Substitutions in a minibinder against an anti-sigma factor antagonist

The target is an anti-sigma factor antagonist from Actinomycetota.

Target sequence: MDLSITRVDHGDRTVVHLGGEIDVYTAPLVREKLDEQIQAGRTDLVVDLTNVTFLDSTGLGVLVGRLKLARTRGGALRLVGTEERVLKVFSITGLDKVFEIHPDVESALAAAEAEASRPPTVTPGDRRP

Starting binder sequence: PPSPAEARAARLERELMAAAGELFETVRQLEAAEPDSGEARRLERKRQAVVERVEEIIRWTLQ

All structures and all changes in binding described here are computed predictions, unconfirmed by experiment.

1. Problem: In the binder's second helix, V51 rests against target G94. What follows from changing V to Y at position 51? Solution: A predicted loss. The tyrosine reaches target K97 and V98 as well as G94, but binder V54 loses target L95 and V98, and binder F24 loses target T93. In this setting, the ring may disturb more packing than it adds.

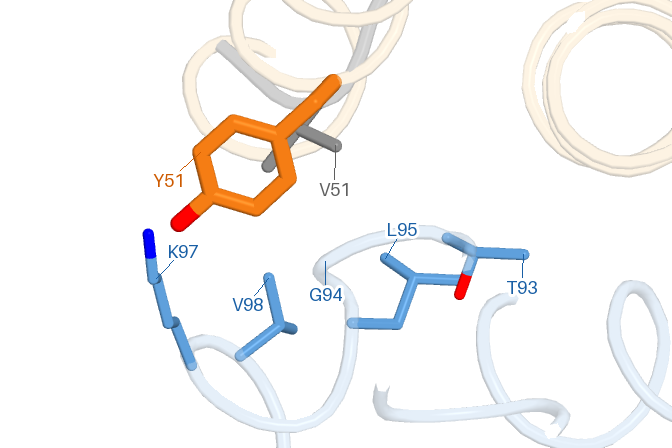
V to Y at position 51, with the old side chain gray, the new one orange, and target residues including G94, K97 and V98 blue. Throughout, dashed lines are the polar contacts of just the one model drawn; the text goes by what most predictions agree on, which may be fewer bonds.

2. Problem: L23, in the binder's first helix, lies against target T93 and L95. How does L to K at position 23 fare? Solution: The modelled interaction gets much weaker. No reliable bound arrangement emerges, but a likely reason is the cost of burying a charge against a largely nonpolar patch.

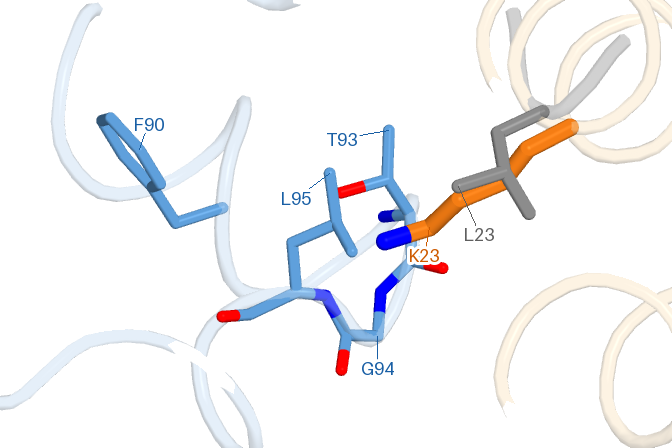
L to K at position 23, overlaid on the parent's pose, near target T93 and L95.

3. Problem: Binder L16, in the first helix, touches target V64 and K68. What does L to E at position 16 do? Solution: It brings a large predicted loss, and the mutant cannot be placed with confidence. Although glutamate could pair with lysine, this site probably needs nonpolar contact with valine and the lysine's hydrocarbon stem.

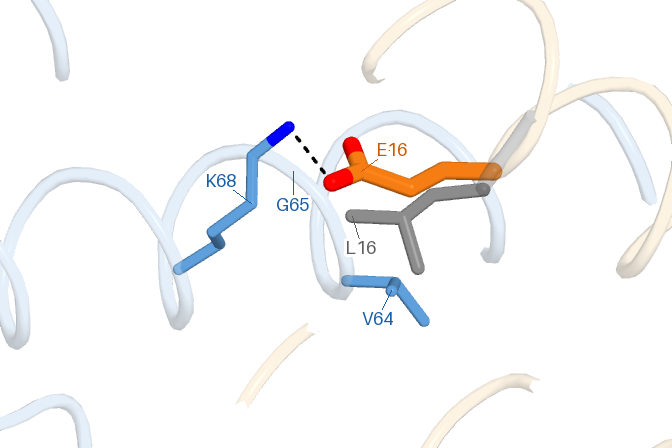
L to E at position 16, beside target V64, G65 and K68.

4. Problem: F24, in the binder's first helix, spans target D56, S57, L60, V89 and T93. What happens with F to N at position 24? Solution: The substitution is predicted to weaken binding. Asparagine only grazes target I92, and the binder shifts. A small polar amide seems unable to replace the ring's broad hydrophobic surface.

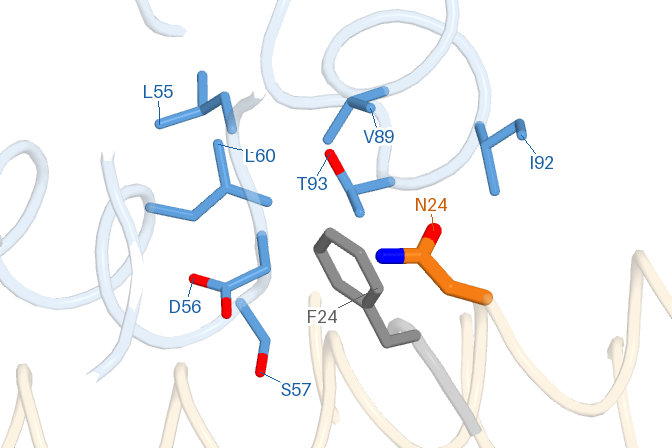
F to N at position 24, among target S57, L60, V89, I92 and T93.

5. Problem: E13, in the binder's first helix, forms salt bridges with target R31 and R66. What is the effect of E to Q at position 13? Solution: The modelled interaction gets weaker. Glutamine settles against target G61, both bridges disappear, and the binder moves. Since the two side chains are similar in size, the missing charge is the likely cause.

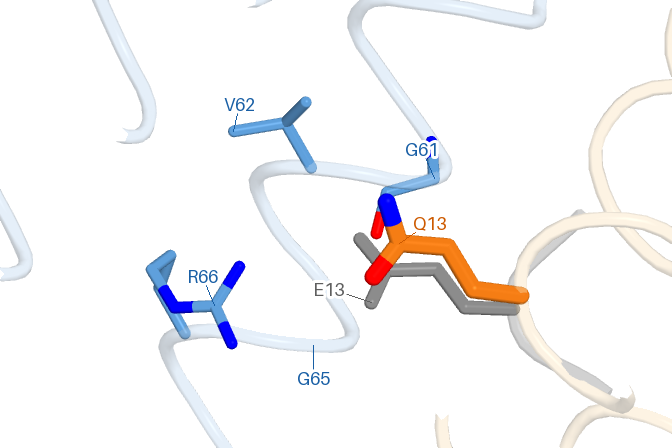
E to Q at position 13, with the parent overlaid on the new pose, near target G61 and R66.

6. Problem: I58, in the binder's second helix, meets target L67, K68 and R71. What comes of I to F at position 58? Solution: A large predicted loss. No dependable pose is available to explain it, though the rigid ring may be too bulky to fit against this target helix.

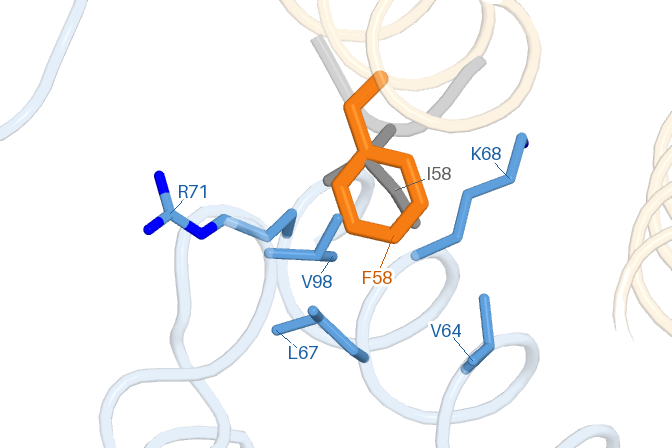
I to F at position 58, near target L67, K68 and R71.

7. Problem: Binder E13 pairs with target R31 and R66 in the parent sequence. What about E to P at position 13? Solution: This is predicted to weaken binding greatly, leaving the bound arrangement uncertain. Proline removes the charge and lacks the backbone amide hydrogen that a helix uses, so it probably distorts the first helix too.

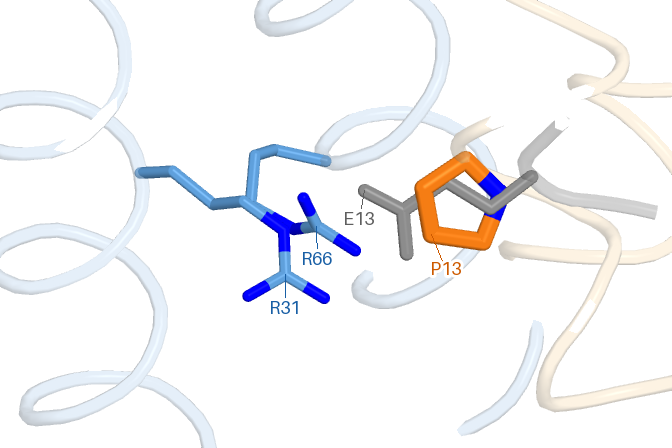
E to P at position 13, overlaid on the parent's pose, with target R31 and R66.

8. Problem: V54, in the binder's second helix, sits against target L95 and V98. How does V to L at position 54 compare? Solution: It gives a predicted loss, so the starting binder is still the parent sequence. Leucine only brushes target V64, L95 and V98, and binder M17 loses target V62. Both side chains are hydrophobic, which points to a poorer fit in shape.

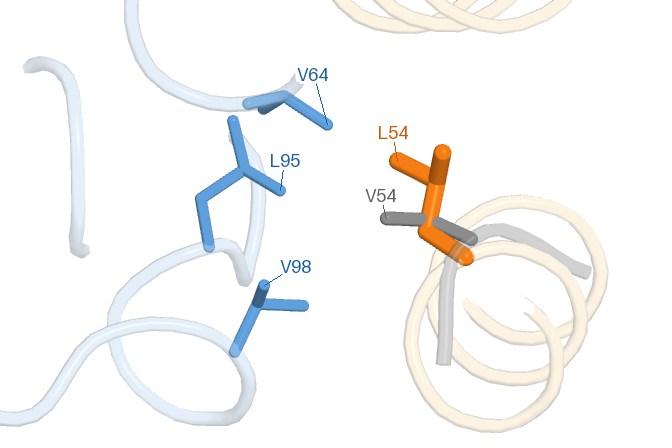
V to L at position 54, facing target V64, L95 and V98.

9. Problem: Binder F24 covers target D56, S57, L60, V89 and T93, binder loop residue D36 has no lasting contact, and binder I58 meets target L67, K68 and R71. What happens with F to L at position 24, D to G at position 36 and I to V at position 58 together? Solution: The modelled interaction gets much stronger, and this mutant becomes the parent sequence. The binder shifts, setting its L24 against target V89, I92 and T93 and its V58 against target V98. Smaller hydrophobic side chains may let the helices seat better, but no single substitution can take the credit.

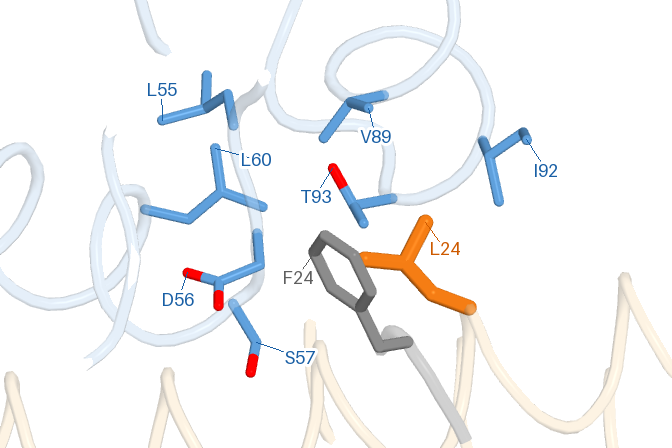
F to L at position 24, among target S57, L60, V89, I92 and T93.

10. Problem: E55, in the binder's second helix, has no consistent partner on the target. What does E to M at position 55 do? Solution: It yields a predicted gain and is carried forward. Methionine lies against target G94 and L95, apparently supplying nonpolar packing that glutamate could not. Binder M17, A20 and L62 also gain contacts, while binder E6, A9 and L12 lose some.

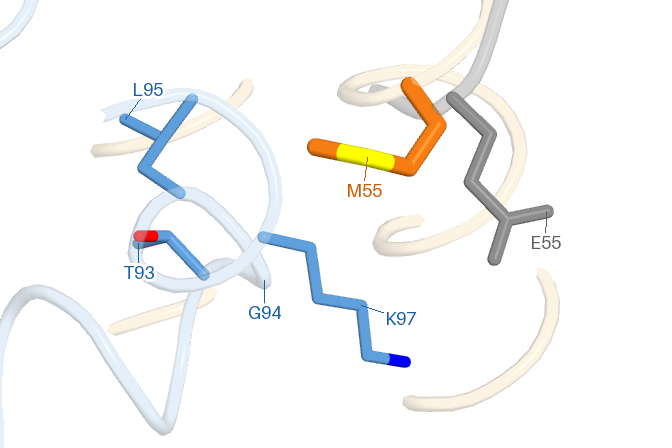
E to M at position 55, near target G94 and L95.

11. Problem: Binder E52, also in the second helix, makes no sustained target contact. What follows from E to R at position 52? Solution: Predicted binding is essentially unchanged, and the parent sequence stays. Arginine finds no partner either, which probably explains why reversing the charge matters so little.

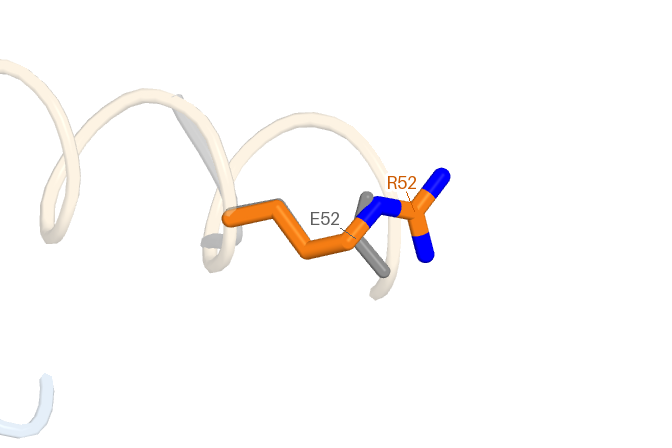
E to R at position 52, with no target residue near enough to show.

12. Problem: Along the binder's first helix, A20 touches target S57, while binder L23 and L24 share target I92 and T93, with L24 also reaching target V89. What results from A to V at position 20, L to F at position 23 and L to Q at position 24? Solution: A large predicted loss. Binder V20 and F23 keep the same partners, but Q24 only skims target D56 and S57. The salt bridge from binder E31 to target K88 also breaks. Lost hydrophobic packing at position 24 is a plausible cause, though the three effects cannot be separated.

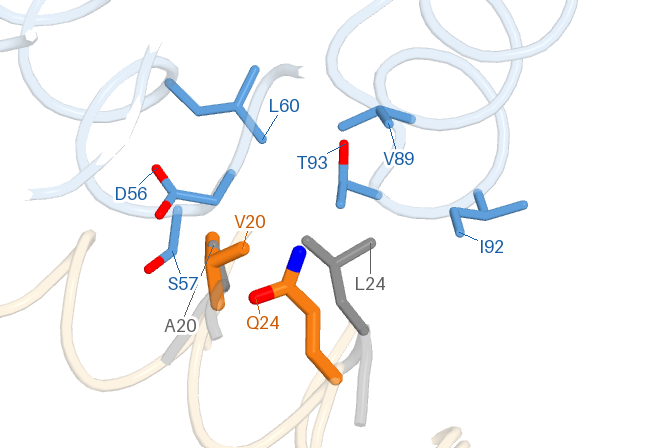
L to Q at position 24 and A to V at position 20, near target D56, S57, V89 and I92.

13. Problem: In the current parent sequence, binder V51 lightly touches target I92 and T93. How does Y in place of V at position 51 fare? Solution: It is predicted to strengthen binding and is kept. Tyrosine rests on target T93 and G94, and binder V58 gains target L95. The same substitution gives a predicted loss in mutant 1, so the intervening substitutions and shifted pose probably give the ring a better place to sit.

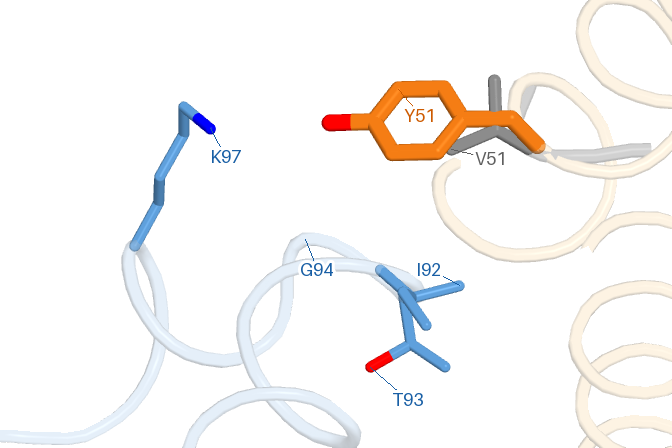
V to Y at position 51, beside target I92, T93 and G94.

14. Problem: Binder L23 lies against target I92 and T93. What is the effect of L to R at position 23? Solution: The modelled interaction gets much weaker. Arginine keeps both contacts and adds a hydrogen bond to the backbone of target I92, but binder E31 loses target K88 and binder V58 loses target L95. As with lysine, partly burying a charge likely carries a cost, which the hydrogen bond does not repay.

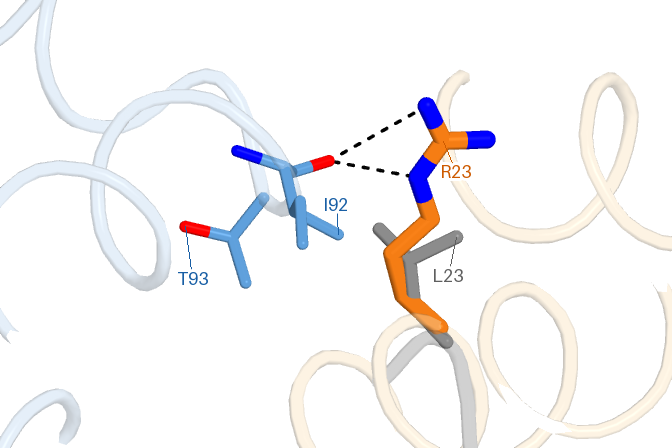
L to R at position 23, with target I92 and T93.

15. Problem: Binder A20 touches target S57. What happens with A to L at position 20? Solution: Predicted binding holds about level, and alanine stays. Leucine adds target L60, T93 and L95, and binder M17 gains target V62, yet binder L16, L23 and V58 lose target G61, I92 and L95, respectively. The changes appear to cancel.

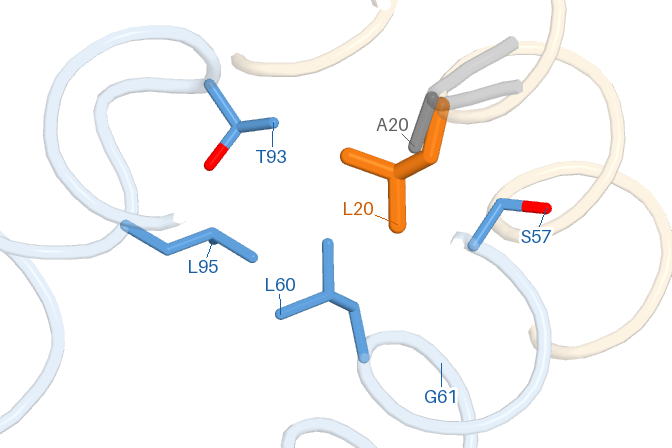
A to L at position 20, among target S57, L60, T93 and L95.

16. Problem: Binder L24 meets target V89, I92 and T93. At the binder's C-terminal end, L62 touches target L67 and K68, and binder Q63 makes a backbone hydrogen bond to that lysine. What comes of L to T at position 24, L to Q at position 62 and Q to W at position 63? Solution: Together they are predicted to weaken binding sharply. Threonine hardly reaches the old partners, binder Q62 has no stable contact, and binder W63 only grazes target K68. Removing two leucines probably strips away useful packing, although no substitution is tested alone.

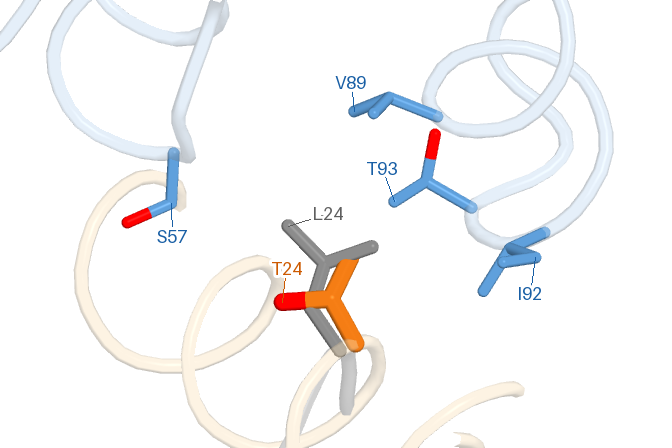
L to T at position 24, near target V89, I92 and T93.

17. Problem: Binder Q63, just beyond the second helix, has a backbone hydrogen bond to target K68. What does Q to M at position 63 do? Solution: There is no appreciable predicted change, and the parent sequence is retained. Methionine keeps the bond, as might be expected for a contact made through the backbone.

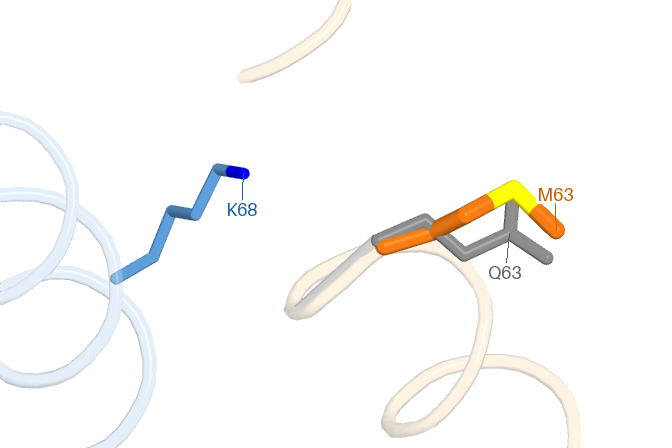
Q to M at position 63, beside target K68.

The best design is mutant 13, with a confidently modelled interface and a large predicted gain over the start. It carries F to L at position 24, D to G at position 36, V to Y at position 51, E to M at position 55 and I to V at position 58.

Final binder sequence: PPSPAEARAARLERELMAAAGELLETVRQLEAAEPGSGEARRLERKRQAVYERVMEIVRWTLQ

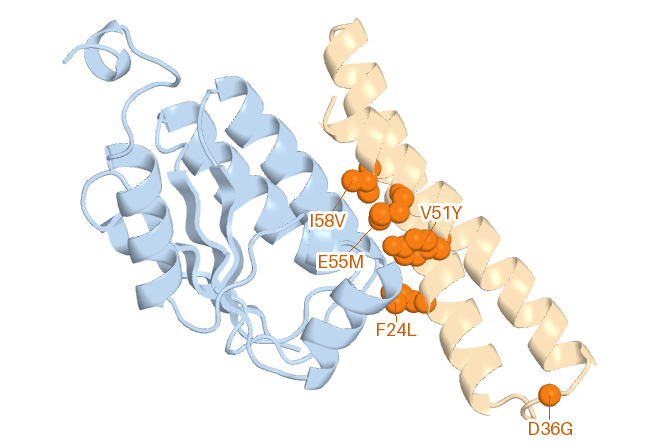
The whole final complex, with the target pale blue, the binder pale orange, and side chains that differ from the start as orange spheres.

What does this target want from a binder? The predictions favor a hydrophobic face flanked by acidic residues. On the first helix, binder E13 pairs with target R31 and R66, and binder E31 with target K88. Between them, binder L16, M17 and A20 follow the target helix from S57 to V64, while binder L23, L24 and V27 cover the patch formed by target V89, I92 and T93.

On the second helix, the predictions favor methionine at position 55 against target G94, and tyrosine at position 51 once the other substitutions are present. Compact binder V58 meets target L95 and V98, while binder T61, L62 and Q63 engage target V64, L67 and K68.

The predictions disfavor losing the acid at position 13, placing glutamate at 16 or a positive charge at 23, making 24 polar and, at least in the starting binder, enlarging 54 or 58. Extra contacts from one side chain bring no predicted advantage in the mutants where they only trade against packing elsewhere.